A minibinder against ribosomal protein uL24c

The target was large ribosomal subunit protein uL24c from Nemaliophycidae.

Target sequence: MKSRINKKTKLHVKVGDTVKIISGDYKGQVGQVIQTFSKTHRIIVQNINMKTKHLRPVQEGQSGQIIRKEAPIDSSNVMLYDPETKITSRYRKQKTESGQIQRILIKSN

Starting binder sequence: GDDAPYEEFFRKVEEAIRQAKSREEAEAALRQIADKFGEDGDEREFYYEFALDILKAYLKLNQ

Here is the predicted structure of the unmutated complex.
């Protein structure tokens, strides 16, 4: 009888982080994480993976509308990014003197 | 990106809005569509909010 591993798969990013897209259609772009979906390992990054929907006018004579919204991307396509040094990284957890856990960047560029 | 699921989502959303006889009917249909496209509750809410944005835009066009 085998028990399931109870560890949650952790995202390497959180809301508020600056990330760089390292693969896919948006490679090279930088943005801030605005939402995370930890169960599916997806994230929403500001201005990245914009889906645009052109709405046709319902009534004759009106202009249509355009709706744009950031859609989720796979978190494996991003790395933490330091815009000051332009280094992309993963993070590692490190205990502080008080025993709290912080994230630090792992320089891998 | 992966645009094909969003194209089908938009098509279903627009069809549901066009067929609905009331805002309440539209919102219920949009919830069902979102539930089919999201893999979990958070993604279902993402799709539902996107669908509501589309509905609200169409309602403004009808004013």
């Amino acid at each position: 009888m085998k028990s399931r591993i109870n560890k949650k798969t952790k995202l390497h990013v959180k809301v508020g982080d600056t990330v760089k897209i390292i693969s896919g259609d948006y490679k090279g772009q930088v943005g801030q994480v605005i939402q995370t979906f930890s169960k599916t390992h997806r994230i929403i990054v500001q201005n990245i993976n914009m889906k645009t929907k052109h709405l046709r006018p319902v009534q004759e004579g009106q202009s249509g509308q355009i709706i744009r919204k950031e859609a989720p991307i796979d978190s494996s396509n991003v790395m933490l990014y330091d815009p000051e040094t332009k280094i992309t990284s993963r993070y590692r957890k490190q205990k502080t003197e008080s025993g709290q856990i912080q994230r630090i960047l792992i320089k891998s560029n | 990106g992966d645009d094909a699921p969003y194209e089908e989502f938009f098509r279903k959303v627009e069809e549901a809005i066009r067929q609905a006889k009331s805002r309440e009917e539209a919102e219920a249909a949009l919830r069902q569509i979102a539930d089919k496209f999201g893999e979990d509750g958070d993604e279902r809410e993402f799709y539902y909010e996107f669908a509501l944005d589309i509905l609200k835009a169409y309602l403004k066009l009808n004013q």

All structures were computed, and every statement about binding is a prediction drawn from a modeled interface, not a measurement.

The binder mutant F10Q/Y58L underperformed the starting design in silico. F10, in helix 1, had rested against the target's K53, and Y58, in helix 3, against its L55 and V58. The mutant could not be placed on the target with confidence, so its contacts were unknown. Losing aromatic surface may have mattered, but neither mutation could be singled out, and both were dropped.

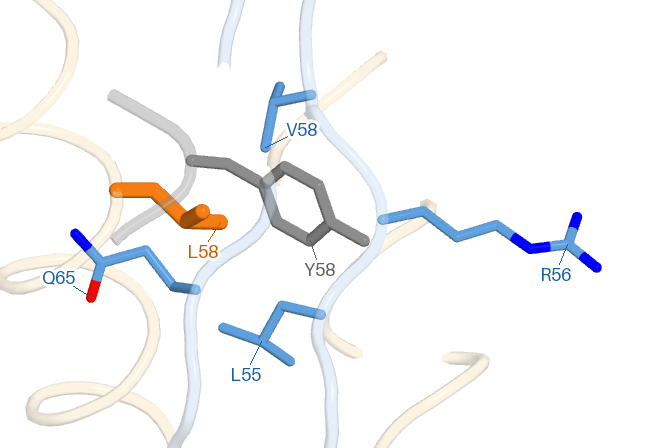
Y58L near target residues L55, R56, V58 and Q65, with the old side chain in gray, the new one in orange and the target's residues in blue. Dashes in these pictures mark polar contacts in a single prediction; the discussion ignores those that don't recur across predictions.

E14D, in helix 1, was predicted to strengthen binding greatly. The glutamate had both packed against the target's K53 and formed a salt bridge with it. Aspartate, one methylene shorter, kept only the salt bridge, while the binder's L61 gained a contact with the target's L55. The shorter link may have let the helices seat better, although these changes hardly explained so large a gain. This mutant became the best design so far.

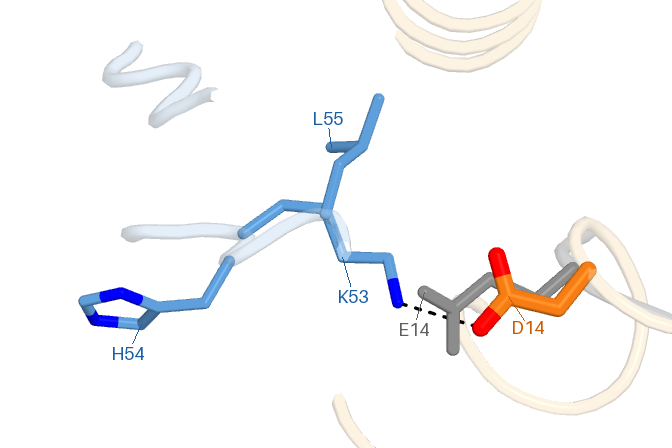
E14D with target residues K53, H54 and L55.

G1D was predicted to destabilize the complex relative to the E14D design and was discarded. The binder's N-terminal glycine had no lasting contact in that design, whereas the aspartate put a negative charge near the target's D25. Repulsion between the carboxylates may have contributed.

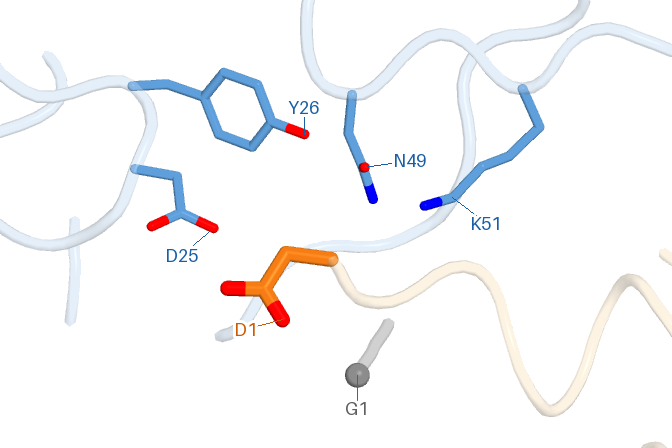
G1D near target residues D25, Y26, N49 and K51, with the old binder laid onto the new pose.

At the next position in the same loop, D2M underperformed in silico and was not kept. The binder's D2 had also lain near the target's D25, but removing that like-charge pairing brought no benefit, and methionine found no lasting partner. A polar side chain may simply have suited this spot better than a hydrophobic one.

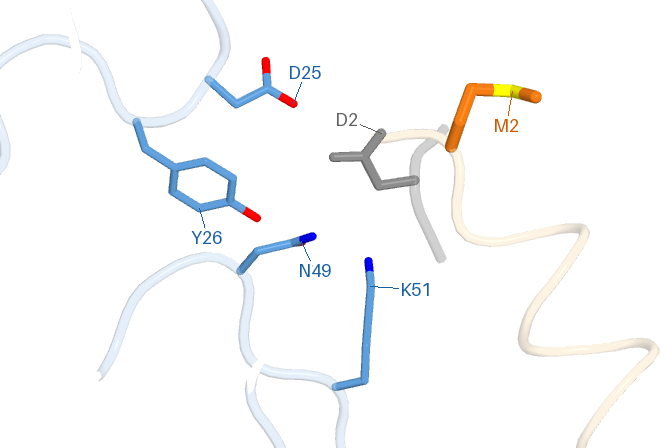
D2M near target residues D25, Y26, N49 and K51.

F10E/N62Y was predicted to weaken binding. The binder's F10 had covered the target's T52 and K53, while glutamate touched only K53 and formed no salt bridge with it. At the end of helix 3, tyrosine lay against the target's V58 as asparagine had, and the binder's A57, K60 and L61 gained contacts with the target's Q65 or Q62. Loss of the ring was a plausible cause, though not an isolated one. The pair was set aside.

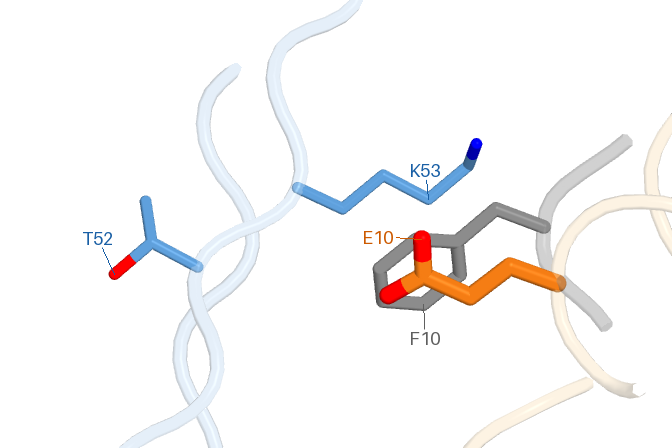
F10E with target residues T52 and K53.

L61V, late in helix 3, underperformed the best design so far in silico. Leucine had reached the target's L55 and Q65; valine kept Q65 but exchanged L55 for V58. The contact given up was the one that had appeared with E14D, suggesting that leucine's longer reach mattered. Leucine stayed.

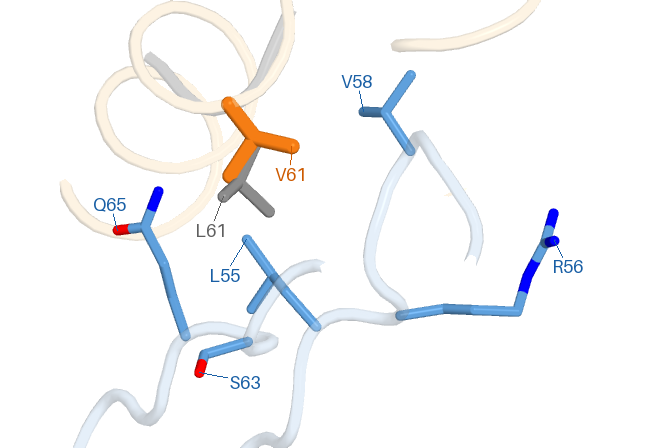
L61V among target residues L55, R56, V58, S63 and Q65.

The mutation E39N, in the loop before helix 3, was predicted to destabilize the complex and was rejected. Neutral asparagine lost the salt bridge to the target's R42. The binder's E43 also lost its packing against the target's F37 and T40 and its hydrogen bond to T40. The charge pair therefore appeared to help hold the neighboring part of the interface in place.

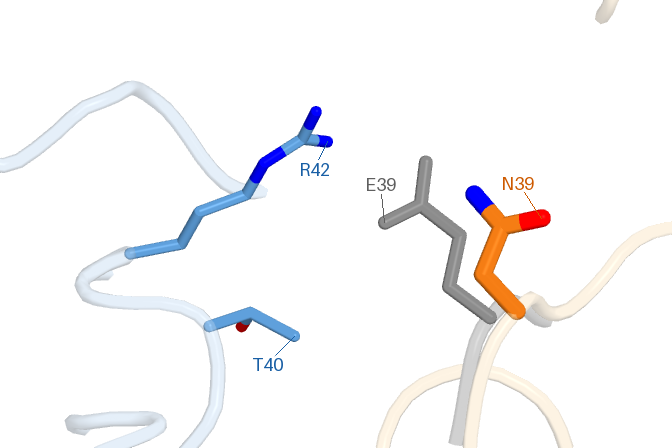
E39N near target residues T40 and R42.

F46Y/F50Y, which added a hydroxyl to each of two rings in helix 3, was predicted to weaken binding severely. The binder's F46 had nestled among the target's I44, K69, E70, A71 and P72. Tyrosine there hydrogen-bonded to the E70 backbone and reached Q35 and F37, but left A71. The binder's F50 had spanned the target's K51, I67 and K69, of which tyrosine kept only K69. Contacts from the binder's F10, E39 and L61 also vanished, although I54 gained the target's I67. Accommodating the polar hydroxyls may have shifted the whole binder, and both phenylalanines were retained.

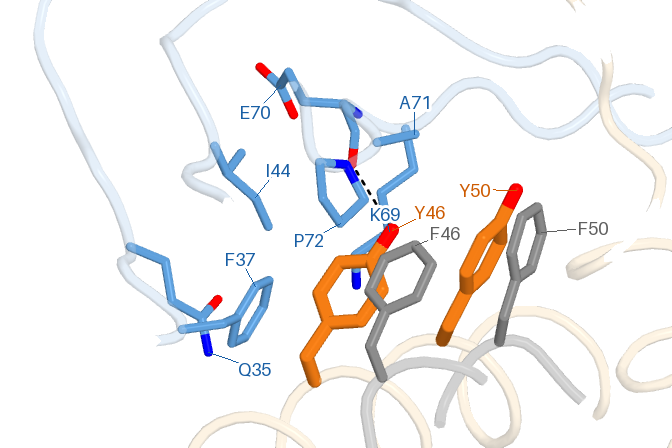
F46Y and F50Y with target residues F37, I44, K69, E70, A71 and P72.

R44Q, also in helix 3, outperformed the best design so far in silico and took its place. Neither side chain made lasting contact with the target, so the contacts offered no explanation. Removing a positive charge may have favored association with a surface rich in lysine and arginine.

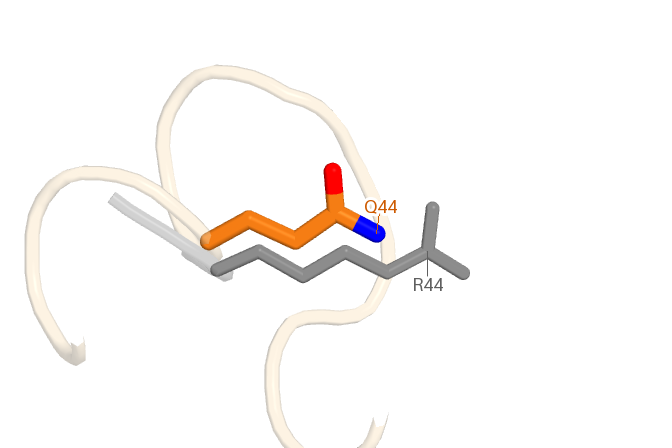
R44Q, with no target residue close enough to be drawn.

G1D/N62Q was predicted to weaken binding relative to the E14D/R44Q design and was not adopted. Position 1 had no lasting contact before or after, and glutamine lost the faint touch that the binder's N62 had made with the target's V58. G1D had now fared poorly twice, but no close approach to the target's D25 appeared here, so direct repulsion was at most a partial explanation.

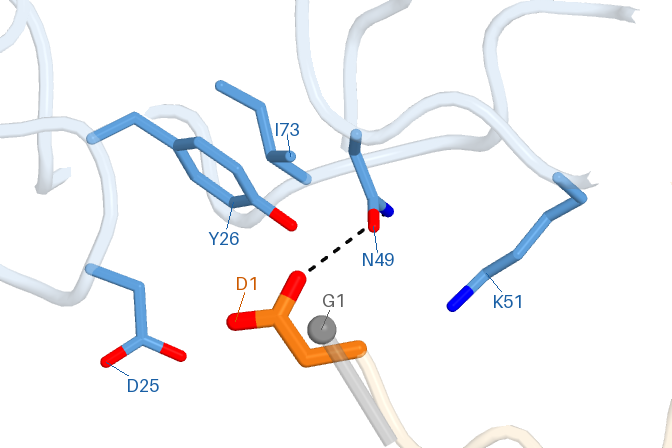
G1D near target residues D25, Y26, N49, K51 and I73.

E39Y/F50L underperformed by a wide margin in silico and yielded no reliable model of the complex. It removed both the acid that paired with the target's R42 and the ring that lay across its K51, I67 and K69. Loss of the charge at binder position 39 had already been unfavorable alone, so the share due to the smaller leucine was uncertain. Neither mutation was kept.

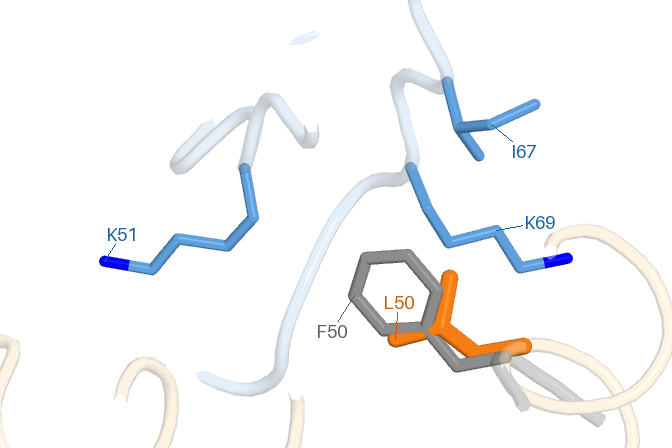
F50L near target residues K51, I67 and K69.

F46W left predicted binding essentially unchanged. Tryptophan preserved the phenylalanine's packing against the target's F37, I44, K69, A71 and P72, and replaced packing on E70 with a hydrogen bond to its backbone. The binder's D40 also met the target's K39. The site evidently had room for a larger ring with a hydrogen-bond donor, but without a clear gain F46 remained.

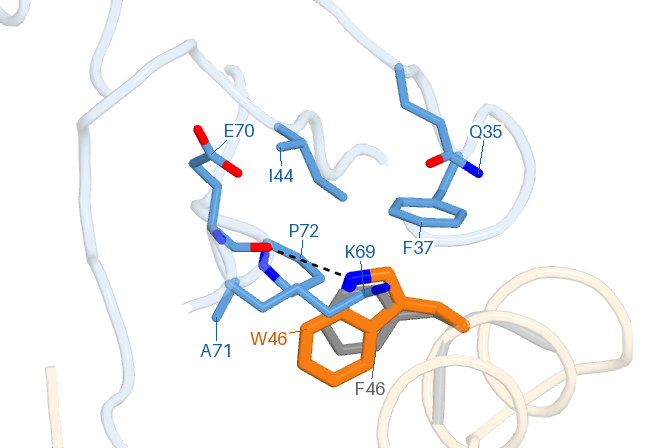
F46W among target residues F37, I44, K69, E70, A71 and P72.

The mutant D2Q/D53M likewise performed about as well in silico as the best design so far, which it did not replace. Glutamine at binder position 2 grazed the target's K51, as aspartate had. In helix 3, methionine exchanged the salt bridge to the target's K69 for packing on I67 and K69, and the binder's D40 again met the target's K39. Because lysine has a hydrocarbon stem as well as a charged tip, nonpolar contact may have compensated for the lost ion pair.

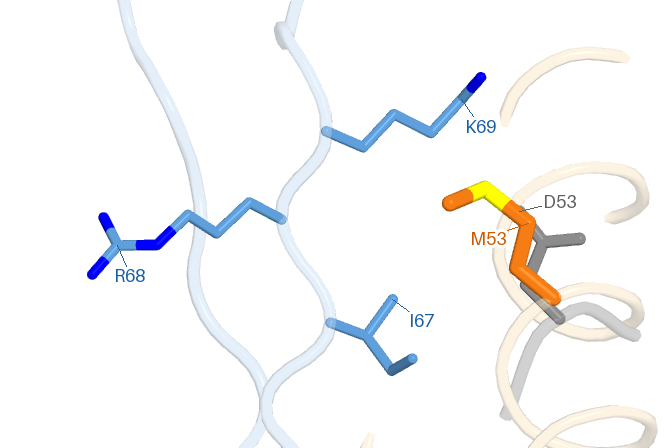
D53M with target residues I67, R68 and K69.

R18E/Q19K/E39D/Y58W was predicted to stabilize the complex and became the best design so far. Binder positions 18 and 19, in helix 1, had no lasting target contacts either way. D39 preserved the salt bridge to the target's R42, while W58 only brushed the target's L55, against which tyrosine had packed. The binder's L61 gained the target's Q62. No single mutation could be credited, but the shorter acid was clearly compatible with the R42 pairing.

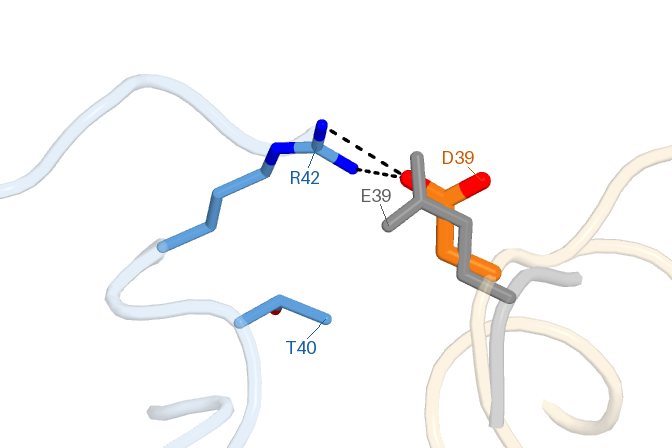
E39D with target residues T40 and R42.

Added to that design, P5M/N62Q was predicted to strengthen binding, and both mutations were carried forward. Position 5, in helix 1, made no lasting contact as proline or methionine, and Q62 only skimmed the target's V58 and Q59. The binder's D2, however, gained a hydrogen bond to the target's N49 and a salt bridge to its K51. Replacing the rigid proline may have let the N-terminus settle differently, although the two mutations were not separated.

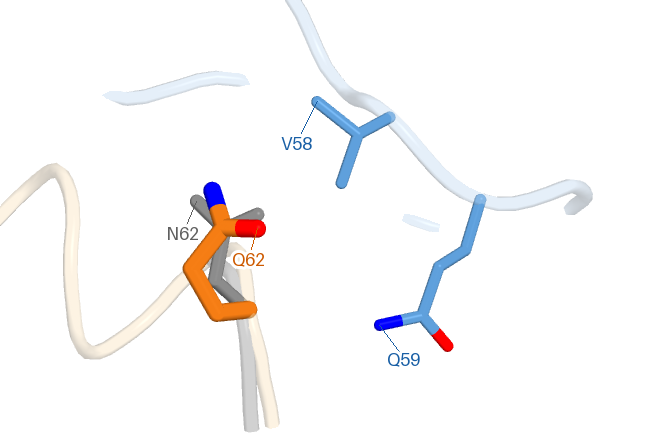
N62Q beside target residues V58 and Q59.

D42Y/F46M/D53Q/I54K was predicted to destabilize the complex greatly and was discarded. In the parent's helix 3, D42 had lain against the target's F37, F46 had filled the site between its F37 and P72, D53 had paired with its K69, and I54 had packed on its K53. No trustworthy arrangement emerged for the mutant. Losing the central ring and putting a lysine beside the target's K53 were both plausible causes.

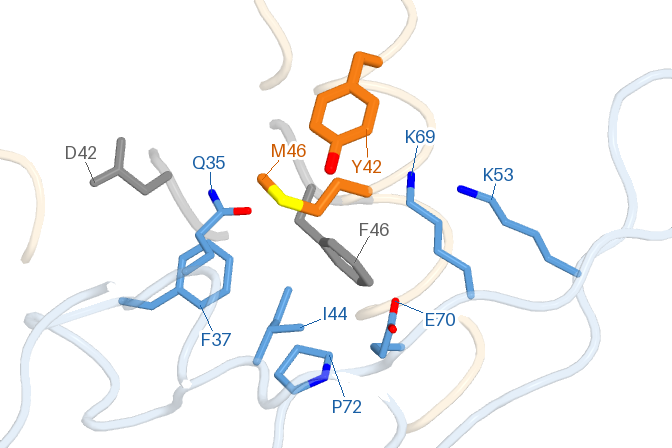
F46M and D42Y near target residues F37, I44, K53, K69, E70 and P72.

With D40E/K60L, the predicted stability of the complex stayed about the same. The binder's loop residue D40 had packed on the target's T40, whereas glutamate made only glancing contact with K39 and T40. Position 60, in helix 3, skimmed the target's Q62 and Q65 as either lysine or leucine. The binder's I54, A57 and W58 all gained packing on the target's L55, yet the added contacts brought no net advantage, and the pair was not kept.

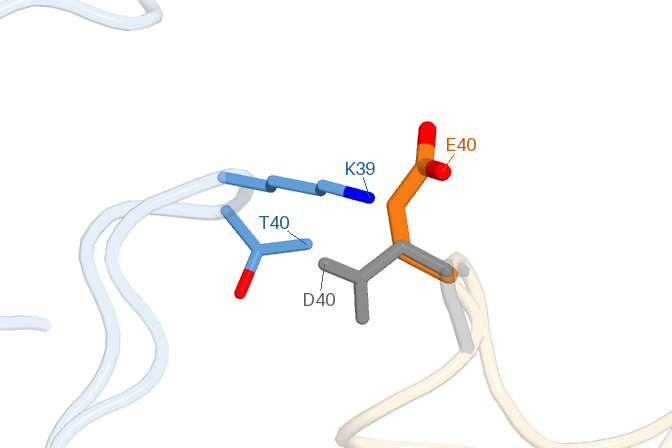
D40E beside target residues K39 and T40.

Y6Q/D14Y/A57S/L61Y strongly underperformed in silico, and its position on the target was too uncertain to interpret. In helix 1, it removed the ring lying on the target's K51 and A71 and the acid paired with its K53. In helix 3, it put a hydroxyl where alanine had fitted against the target's Q65 and I67, and enlarged the leucine set among its L55, Q62, G64 and Q65. Any of these could have contributed, and none was retained.

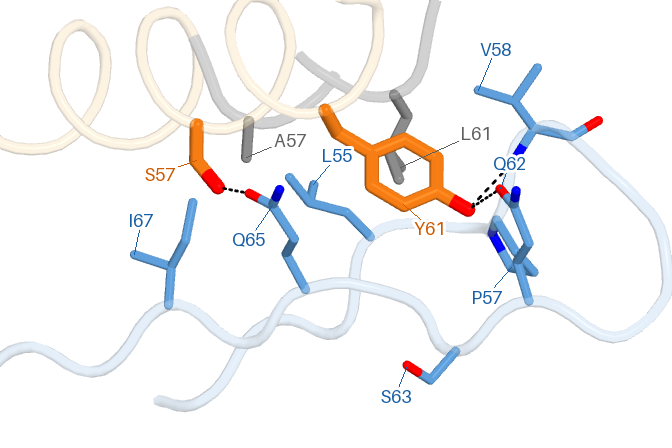
L61Y and A57S near target residues L55, V58, Q62, Q65 and I67.

D3E/F50N was predicted to weaken binding sharply and was rejected. In helix 1, glutamate kept the salt bridge to the target's K51. Asparagine at position 50, however, lost the target's K51 and I67 and touched only K69. The binder's I54 picked up I67, but its F46 lost the target's E70 and A71, and its F10 lost T52. The small, polar replacement for F50 was the likelier cause, though it was not tested alone.

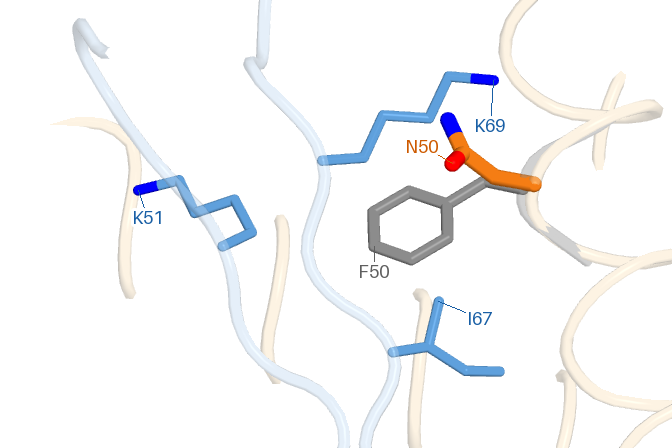
F50N with target residues K51, I67 and K69.

The best design overall carried P5M, E14D, R18E, Q19K, E39D, R44Q, Y58W and N62Q. It far outperformed the starting design in silico, and its interface was modeled with confidence.

Final binder sequence: GDDAMYEEFFRKVDEAIEKAKSREEAEAALRQIADKFGDDGDEQEFYYEFALDILKAWLKLQQ

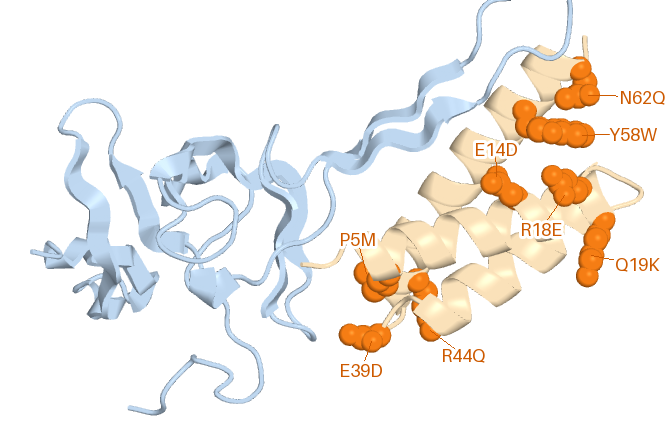
The final complex, with the target in pale blue, the binder in pale orange and the side chains that differ from the start as orange spheres.

The predictions favored a binder with an aromatic center flanked by acids. Binder position 46 suited phenylalanine or tryptophan, set among the target's F37, I44 and K69 to P72. Position 50 appeared to need phenylalanine across the target's K51, I67 and K69: every mutant with tyrosine, leucine or asparagine there fared far worse, although each carried a second mutation. The binder's Y6 and F10 added rings along the target's K51 to K53, and leucine was preferred to valine at position 61, where it reached the target's L55.

Around this center, the models favored aspartate over glutamate at binder position 14, opposite the target's K53, and either acid at position 39, opposite its R42. The binder's E43 also paired with the target's R42, and D2 and D3 with its K51, while the salt bridge from D53 to the target's K69 seemed replaceable by nonpolar packing. Away from the interface, glutamine was preferred to arginine at binder position 44. The changes to avoid, on these predictions, were aspartate at position 1, methionine at position 2, loss of the charge at position 39, and small or polar replacements for the central rings.